# Reviewing a minibinder design against adenine phosphoribosyltransferase

The target is adenine phosphoribosyltransferase from *Cafeteria roenbergensis*, an enzyme that salvages adenine by converting it to AMP. The sequence used may be one domain of it. The structures and binding outcomes below were all computed, and none has been measured.

Target sequence: MAAAAPEDAKPLAEPLPMDADIRTAFEAALTYHKDFPKEGITFVDFFPVFRDAALVKKIVAEHATAIAMRGAVTGVTVTHIAGLDSRGFMLGPMIAAEMNLPFVPVRKAGKLPGKTIMAEYKLEYGSAKIEVQEDAVPKGATFAVVDDLLATGGTMTAAVGLLMKAGAKVDATYVAIELAGLGAASKVGAPVFAVSSVTDEDLSARVA

Starting binder, 72 residues: GREERQRIVDELMAILEEVSDSPRLVEAVREAQEEQVENAPDEEFEKAIELLKQLIALLQRRKERRRRARRR

This is the structural model for those sequences.
């Protein structure tokens, strides 16, 4: 992915309100893998975080609190948490449980049973399809959407559009890592909050 | 009435100030609540109060987790 930081300040994701010690511990638990899954990609590996149950509980609490902070300030009630296939399924249900809210998976097409609503979006080579179960999105639902990484923003943008197509509103989206300088936050269609925002330079330094 | 609404909000905001470490958050919530006291229909005011109670409950739990972590 080409890293182009425009000279005009494109909106970055807003920082997720989080205790600084918890943010530091989260960032320290991440690992980075050069050229995975393909050359030129630095994979941000979130799985080591989940091997520390105490840290996971704290991260979940910080996300739940951040969502509730936004609700108290804006007056908008989030009624559902969605998570994006597949790594949004790791934090998403835990956040939903902490807030006593339903969790709804947004999956690659063909992986959900029952009646689904589908959206297709373009990729550089071809297209991708995602879907959500129709019964999981009642009219008037308001979603917070969770994933681990925001890179180009294509999947998140499509997921926000899909939930709106299904008759819901999307209050905000929440990611653990934003890759800065790709402009994704400005095109998602809802506010974006990130635990950390990193550049390609930062990622390269962390592989070492 | 409005006087009763203000009493409810004042009580909850005092708790929020006690459990929050962000004066900016407290001020933003106070501004939002003042509009609700002044102008909201009863149903909307009740929703705003529930959101504030939810935030307080989550902050109290977070503060308790931080206290236990520091004892260790």
């Amino acid at each position: 992915m080409a890293a182009a930081a425009p000279e005009d300040a494109k909106p970055l994701a807003e920082p997720l309100p989080m205790d600084a010690d918890i943010r530091t511990a989260f960032e320290a638990a991440l690992t980075y893998h050069k050229d995975f899954p393909k050359e030129g990609i630095t994979f941000v590996d979130f799985f080591p975080v989940f091997r520390d149950a105490a840290l996971v509980k704290k991260i979940v609490a910080e996300h739940a609190t951040a969502i509730a902070m936004r609700g108290a300030v804006t007056g908008v009630t989030v009624t559902h948490i969605a998570g994006l296939d597949s790594r949004g399924f790791m934090l998403g249900p835990m956040i939903a449980a902490e807030m006593n809210l339903p969790f709804v998976p947004v999956r690659k097409a063909g992986k959900l049973p029952g009646k689904t609503i589908m959206a297709e979006y373009k990729l550089e080579y071809g297209s991708a399809k995602i879907e959500v179960q129709e019964d999981a999105v009642p009219k008037g639902a308001t979603f917070a959407v969770v994933d681990d990484l925001l890179a180009t923003g294509g999947t998140m943008t499509a997921a926000v559009g899909l939930l709106m197509k299904a008759g819901a509103k999307v209050d905000a989206t929440y990611v653990a890592i934003e890759l800065a300088g790709l402009g994704a936050a400005s095109k998602v269609g809802a506010p974006v909050f990130a635990v950390s925002s990193v550049t390609d330079e930062d990622l390269s330094a962390r592989v070492a | 009435g409005r006087e009763e609404r203000q009493r409810i909000v004042d009580e909850l905001m005092a708790i929020l100030e006690e459990v929050s470490d962000s004066p900016r958050l407290v001020e933003a919530v106070r501004e939002a609540q003042e509009e609700q006291v002044e102008n909201a229909p009863d149903e909307e005011f009740e929703k705003a109060i529930e959101l504030l109670k939810q935030l307080i409950a989550l902050l109290q739990r977070r503060k308790e987790r931080r206290r236990r972590a520091r004892r260790r």

The site was mostly helical. Target residues Ala61, Ala64, Thr65, Ala68, Met69, Gly71, Ala72, Val73, Glu98 and Met99 lay in helices, while Gly75, Val76, Thr77 and Asn100 lay in loops. Most of these side chains are small and nonpolar, with Glu98 supplying a negative charge.

The starting binder met this surface with its second and third helices. From helix 2, Leu25 packed on target Met69, Val29 on Ala72, and Ala28 and Ala32 on Val73. From helix 3, Leu51, Leu55, Leu58 and Leu59 covered the nonpolar stretch, and Arg61, Arg62, Arg65 and Arg66 paired with target acids. This design was the first baseline.

## Trial 1: A32L and L59A

The A32L, L59A variant should bind the target far less tightly than the baseline, which was kept. In the baseline, binder Ala32 packed on target Val73 and Leu59 on target Thr65. The model could not place either new side chain with confidence. One edit added bulk and the other removed it, so a poorer fit is a plausible reason, but the pair cannot be separated.

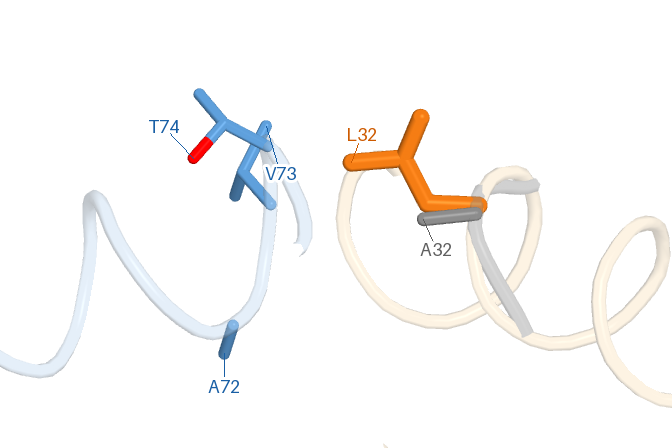
Binder edit A32L, laid onto the earlier pose, with the old side chain gray, the new one orange, and target Ala72, Val73 and Thr74 blue. In every panel, a dashed line is a polar contact in that particular model; the description keeps to bonds found in a majority of the models.

## Trial 2: L58F and R62F

If L58F and R62F are engineered into this binder, the target is predicted to find it a much looser partner. The baseline stayed. Binder Leu58 had packed on target Ala64, and Arg62 had formed a salt bridge with target Glu62. Neither phenylalanine had a dependable placement. Phenylalanine carries no charge to offer Glu62, which may have contributed, as may the added bulk at position 58.

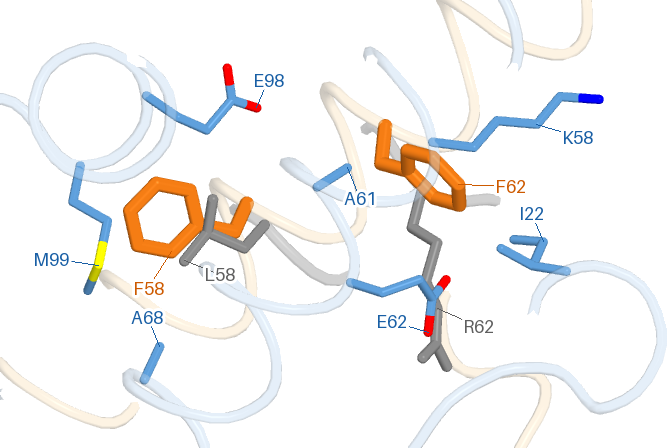
Binder edits L58F and R62F, with target Ile22, Lys58, Ala61, Glu62, Ala68, Glu98 and Met99.

## Trial 3: L51Y and R61K

If L51Y and R61K are introduced, the predicted verdict for binding is no real change, and the baseline stayed. Binder Leu51 had packed on target Gly71, Gly75 and Thr77. Tyr51 packed on Ala68, Gly71, Thr77 and Val78, and its side chain hydrogen-bonded to the backbone of Ile67. Lys61 kept Arg61's salt bridge with target Glu98, as its positive charge would allow. Elsewhere, binder Arg65 gained a salt bridge with target Glu62, while Leu59 lost its packing on Thr65. These gains and losses may have roughly balanced.

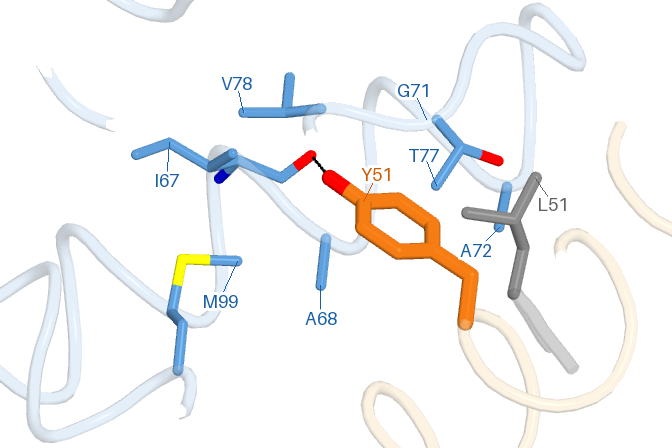
Binder edit L51Y, with target Ile67, Ala68, Gly71, Ala72, Thr77, Val78 and Met99.

## Trial 4: K47Q and Q54R

Versus the baseline, the K47Q, Q54R variant is probably the stronger binder, and both edits were carried forward. Binder Lys47 had no steady contact with the target, whereas Gln47 hydrogen-bonded to target Thr77. Gln54 had only grazed target Ala68 and Met99. Arg54 packed on Ala68, and its side chain hydrogen-bonded to the backbone of Val78. Leu51 also gained packing on Val76. The added polar contacts are a likely reason for the gain, though the trial does not show which edit mattered more.

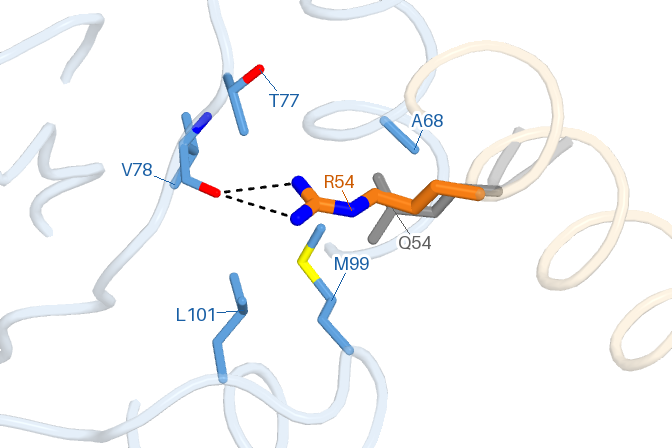
Binder edit Q54R, with target Ala68, Thr77, Val78, Met99 and Leu101.

## Trial 5: L55S

Introducing L55S into the binder was predicted to decrease its affinity for the target sharply, so the baseline stayed. Binder Leu55 had packed on target Ala68, Met69 and Ala72, and Ser55 could not be placed reliably. With no other edit present, the drop belongs to this one. Serine is smaller and more polar than leucine, so it probably could not replace the nonpolar packing.

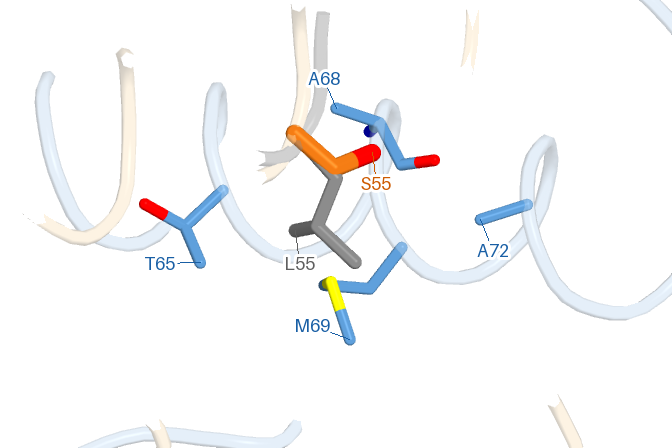
Binder edit L55S, with target Thr65, Ala68, Met69 and Ala72.

## Trial 6: L55I and R65Q

Judged against the baseline, the L55I, R65Q variant's hold on the target was predicted to be much looser, and neither edit was kept. Binder Leu55 had packed on target Ala68, Met69 and Ala72, and Arg65 had a salt bridge with target Glu98. Both replacements lacked a trustworthy pose. Glutamine has no charge with which to keep that salt bridge, and isoleucine is branched differently from leucine. Either change could have contributed.

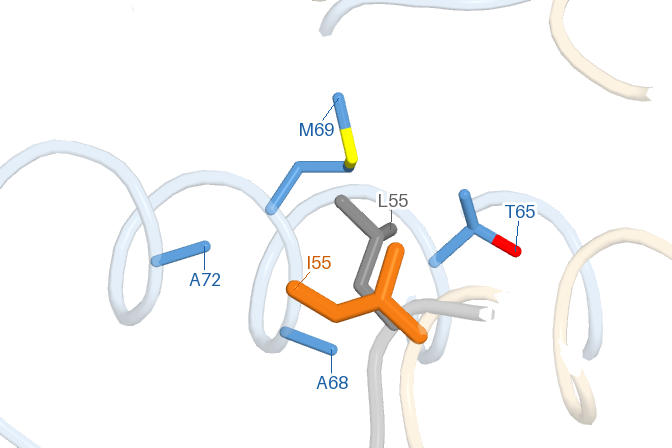
Binder edit L55I, with target Thr65, Ala68, Met69 and Ala72.

## Trial 7: L25E, L51F and L55N

The L25E, L51F, L55N variant should bind the target far less tightly than the baseline, which remained in place. Three packing leucines changed at once: Leu25 on target Met69, Leu51 on Gly71, Gly75, Val76 and Thr77, and Leu55 on Ala68, Met69 and Ala72. None of the new side chains was placed with confidence. Putting a charged and a polar residue against nonpolar Met69 probably hurt, but the share owed to each edit is unknown.

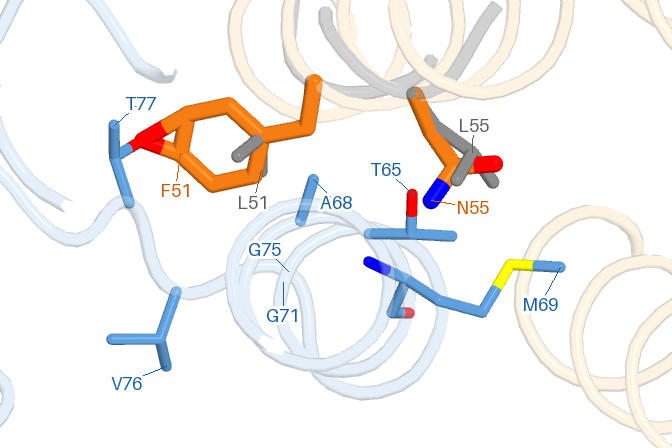
Binder edits L51F and L55N, with target Thr65, Ala68, Met69, Gly71, Gly75, Val76 and Thr77.

## Trial 8: Q33A

If Q33A is engineered into this binder, the target is predicted to find it an essentially unchanged partner. The edit was not carried forward. Binder Gln33 had made only marginal contact with target Ala72, and Ala33 made no steady contact at all. Nearby Val29 picked up packing on Ala72. There was little to lose at position 33, which fits the flat result.

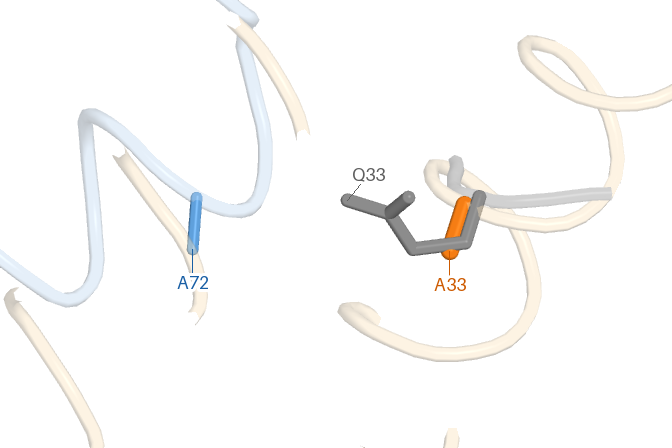
Binder edit Q33A, with target Ala72.

## Trial 9: L55Y, L58F and R65K

If L55Y, L58F and R65K are introduced, the predicted verdict for binding is severe impairment, and the baseline stayed. Binder Leu55 had packed on target Ala68, Met69 and Ala72, Leu58 on Ala64 and Glu98, and Arg65 had paired with Glu98. The model gave no reliable position for any replacement. Lysine keeps the positive charge, so the two bulkier aromatic residues are the likelier source of trouble, though this was not isolated.

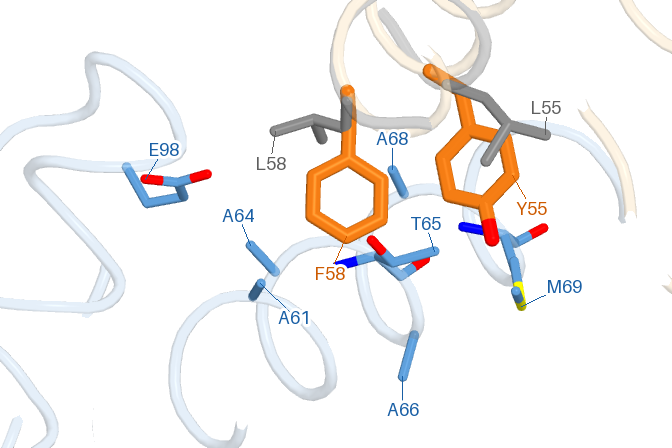
Binder edits L58F and L55Y, laid onto the earlier pose, with target Ala61, Ala64, Thr65, Ala66, Ala68, Met69 and Glu98.

## Trial 10: Q47M and L55M

Versus the baseline, the Q47M, L55M variant is probably a much weaker binder, and neither edit was adopted. Binder Gln47 had hydrogen-bonded to target Thr77, while Leu55 had packed on Ala68, Met69 and Ala72. Neither methionine settled into a confident position. Methionine is a poor substitute for glutamine's hydrogen bond, which may be part of the reason. The effect of L55M cannot be read separately.

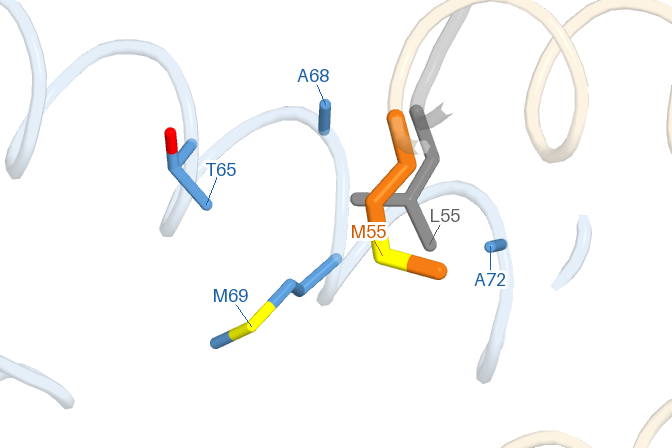
Binder edit L55M, with target Thr65, Ala68, Met69 and Ala72.

## Trial 11: V9A, A28V and Q47N

Introducing V9A, A28V and Q47N into the binder was predicted to increase its affinity for the target, and all three were carried forward. Binder position 9 had no steady target contact before or after. Val28 packed on target Met69, where Ala28 had packed on Val73. Asn47 kept the hydrogen bond to Thr77, and its side chain added one to the backbone of Gly75. Arg62 gained packing on Ala61, while Leu51, Arg54 and Leu55 each lost a packing contact. The extra hydrogen bond may have helped, but credit cannot be divided from this trial alone.

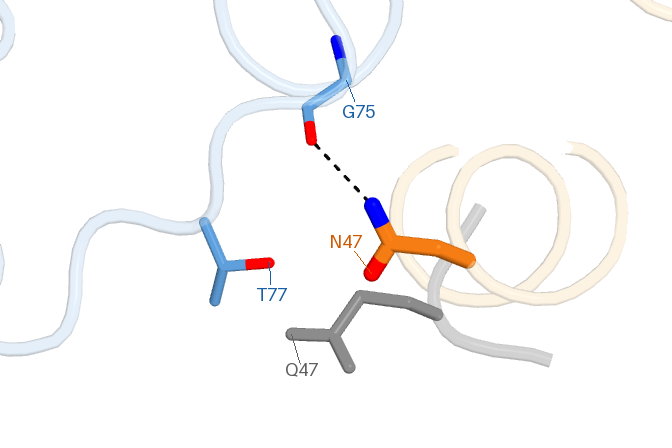
Binder edit Q47N, with target Gly75 and Thr77.

## Trial 12: L51M and L58F

Judged against the baseline, the L51M, L58F variant's hold on the target was predicted to be far looser, and the baseline stayed. Binder Leu51 had packed on target Gly71, Gly75 and Thr77, and Leu58 on Ala64 and Thr65. Neither new side chain had a confident placement. Phenylalanine's bulk at position 58 is a possible cause, but L51M came with it and may share the blame.

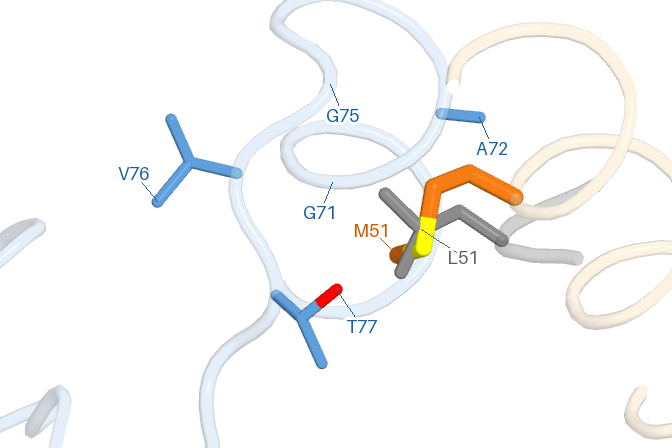
Binder edit L51M, with target Gly71, Ala72, Gly75, Val76 and Thr77.

## Trial 13: L52F, R54M and L58N

The L52F, R54M, L58N variant should bind the target far less tightly than the baseline, which was retained. Binder Leu52 had only skimmed target Ala72, and Arg54 had made slight contact with Thr77 and Val78. Leu58 had packed more firmly on Ala64 and Thr65. All three replacements were left without a dependable pose. Polar asparagine would be expected to pack less well than leucine at position 58, but the other two edits may also have contributed.

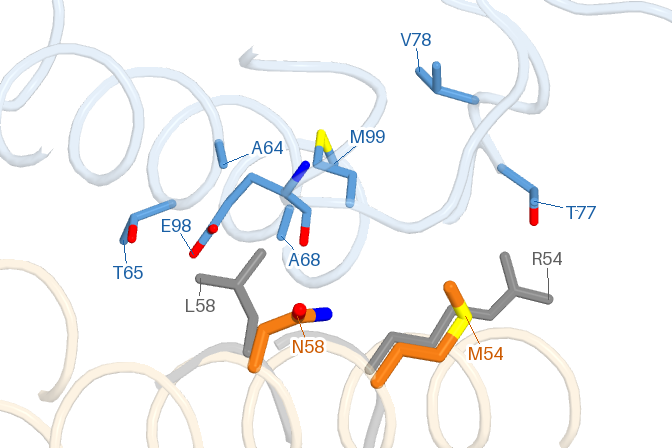
Binder edits L58N and R54M, laid onto the earlier pose, with target Ala64, Thr65, Ala68, Thr77, Val78, Glu98 and Met99.

## Trial 14: N47Q

If N47Q is engineered into this binder, the target is predicted to find it a much looser partner, so Asn47 stayed. Binder Gln47 kept the hydrogen bond to target Thr77 but lost the one to the backbone of Gly75. Glutamine is longer than asparagine and may have suited this spot less well. The single lost contact seems small beside so large a drop and does not fully explain it.

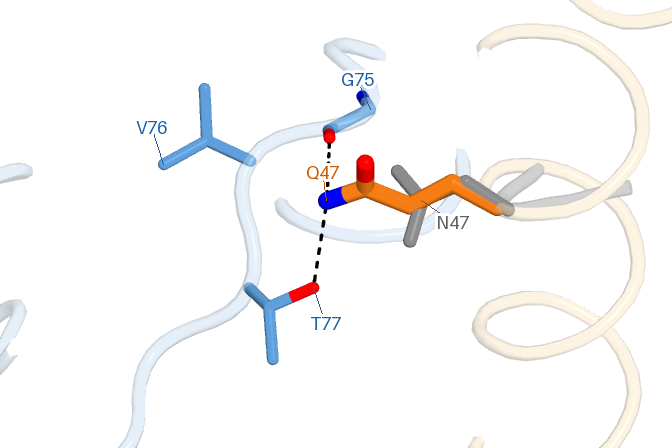
Binder edit N47Q, with target Gly75, Val76 and Thr77.

## Trial 15: L55A and L59I

If L55A and L59I are introduced, the predicted verdict for binding is severe impairment, and the baseline stayed. Binder Ala55 still packed on target Ala68 and Met69, and Ile59 still packed on Thr65. Around them, Leu58 lost its packing on Ala64, Val28 moved from Met69 to Val73, Leu16 reached Met69, and binder Asp21 came near target Asp19, which has the same charge. Alanine's smaller side chain may have left the packing too thin, though L59I was not tested apart from it.

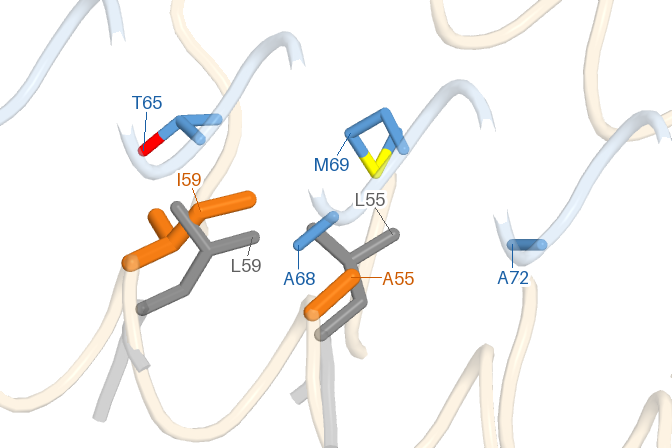
Binder edits L55A and L59I, with target Thr65, Ala68, Met69 and Ala72.

## Trial 16: L51N

Versus the baseline, the L51N variant is probably the stronger binder, and the edit was carried forward. Binder Leu51 had packed on target Gly71, Gly75 and Thr77. Asn51 packed on Gly71, Ala72 and Thr77 and also hydrogen-bonded to Thr77, which leucine's side chain cannot do. That is a likely reason for the gain. Alongside it, Gln36's side chain gained hydrogen bonds to the backbone of Ala72 and Val73, and Asn47 packed on Gly75.

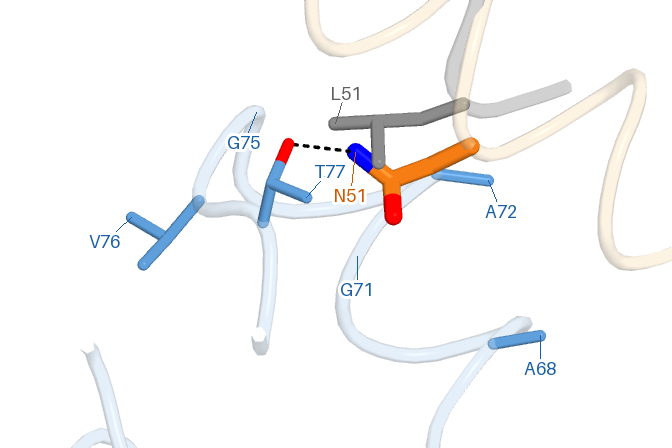
Binder edit L51N, with target Ala68, Gly71, Ala72, Gly75, Val76 and Thr77.

## Trial 17: E50A and R62Q

Introducing E50A and R62Q into the binder was predicted to increase its affinity for the target, and both were carried forward. Binder position 50 had no steady target contact before or after. Arg62 had a salt bridge with target Glu62. Gln62 gave that up, packed on Ala61, and used its side chain to hydrogen-bond to the backbone of Ala61 and to Thr65 and Glu98. Asn51, Arg54 and Leu55 each lost a packing contact. The new hydrogen bonds may have outweighed these losses, but E50A's share is unknown.

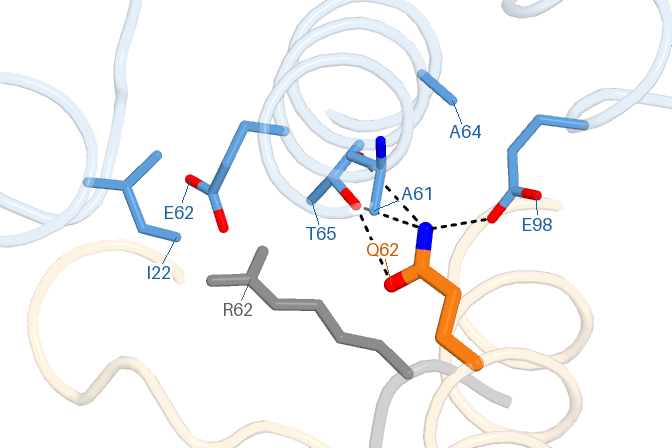
Binder edit R62Q, with target Ile22, Ala61, Glu62, Ala64, Thr65 and Glu98.

## Trial 18: L25V and A48T

Judged against the baseline, the L25V, A48T variant's hold on the target was predicted to be neither firmer nor looser, and neither edit was kept. Binder Val25 still packed on target Met69, as Leu25 had. Thr48 packed on Gly75, where Ala48 had made only faint contact with Ala72 and Gly75. Against that, Gln36 lost its hydrogen bonds to the backbone of Ala72 and Val73. The gain and the loss may have offset each other.

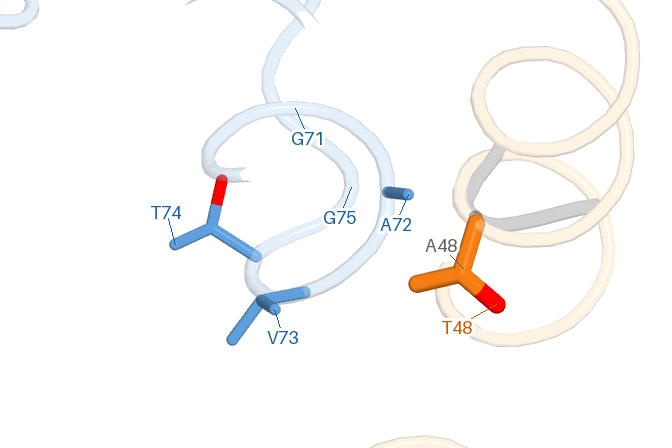
Binder edit A48T, with target Gly71, Ala72, Val73, Thr74 and Gly75.

## The final design

The best design was the one reached in trial 17. It carried V9A, A28V, K47N, E50A, L51N, Q54R and R62Q, and was predicted to bind far better than the starting design.

Final binder: GREERQRIADELMAILEEVSDSPRLVEVVREAQEEQVENAPDEEFENAIANLKRLIALLQRQKERRRRARRR

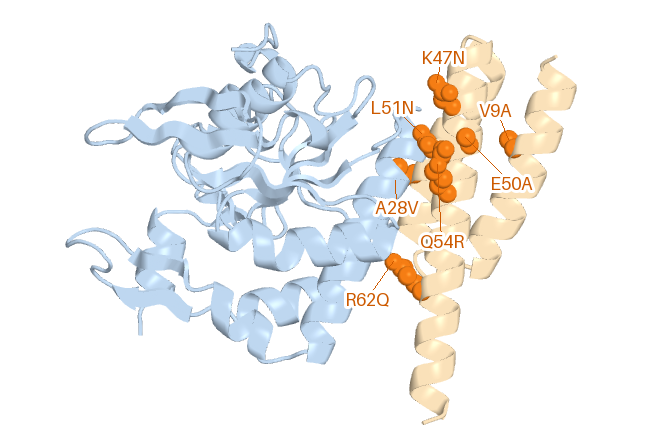
The whole final complex, with the target pale blue, the binder pale orange, and side chains that differ from the start shown as orange spheres.

## What this target wants from a binder

The predictions favor a nonpolar core on helix 3 with polar side chains around it. Leu55, against target Ala68 and Met69, was the least forgiving position. Serine alone caused a large predicted loss, and isoleucine, asparagine, tyrosine, methionine and alanine all appeared in variants that fell just as badly, though always with other edits. Leu58, near target Ala64 and Glu98, also looks best left alone. Phenylalanine and asparagine there appeared only in much weaker variants, again never by themselves.

Near the target's Gly71 to Thr77 stretch, short polar side chains did well. Asn51 improved on leucine by itself, while tyrosine came out level in a paired trial. Asn47 was clearly preferred to glutamine once the surrounding design was in place, even though glutamine had earlier arrived with a gain over lysine. At position 62, glutamine came with a gain over arginine, while phenylalanine came with a large loss. Both results were shared with other edits.

Glu98 favors hydrogen-bonding or positively charged partners. In the final model, binder Arg65 formed a salt bridge with it, Arg61's side chain hydrogen-bonded to its backbone, and Gln62 hydrogen-bonded to it as well. Lysine at position 61 seemed tolerable, but the changes at position 65 were never tested alone.

On helix 2, Leu25 and Val28 served target Met69, and valine at position 25 looked acceptable. Gln33 could become alanine at little predicted cost. The main things to avoid are trimming or reshaping Leu55, placing aromatic bulk at position 58, and lengthening Asn47.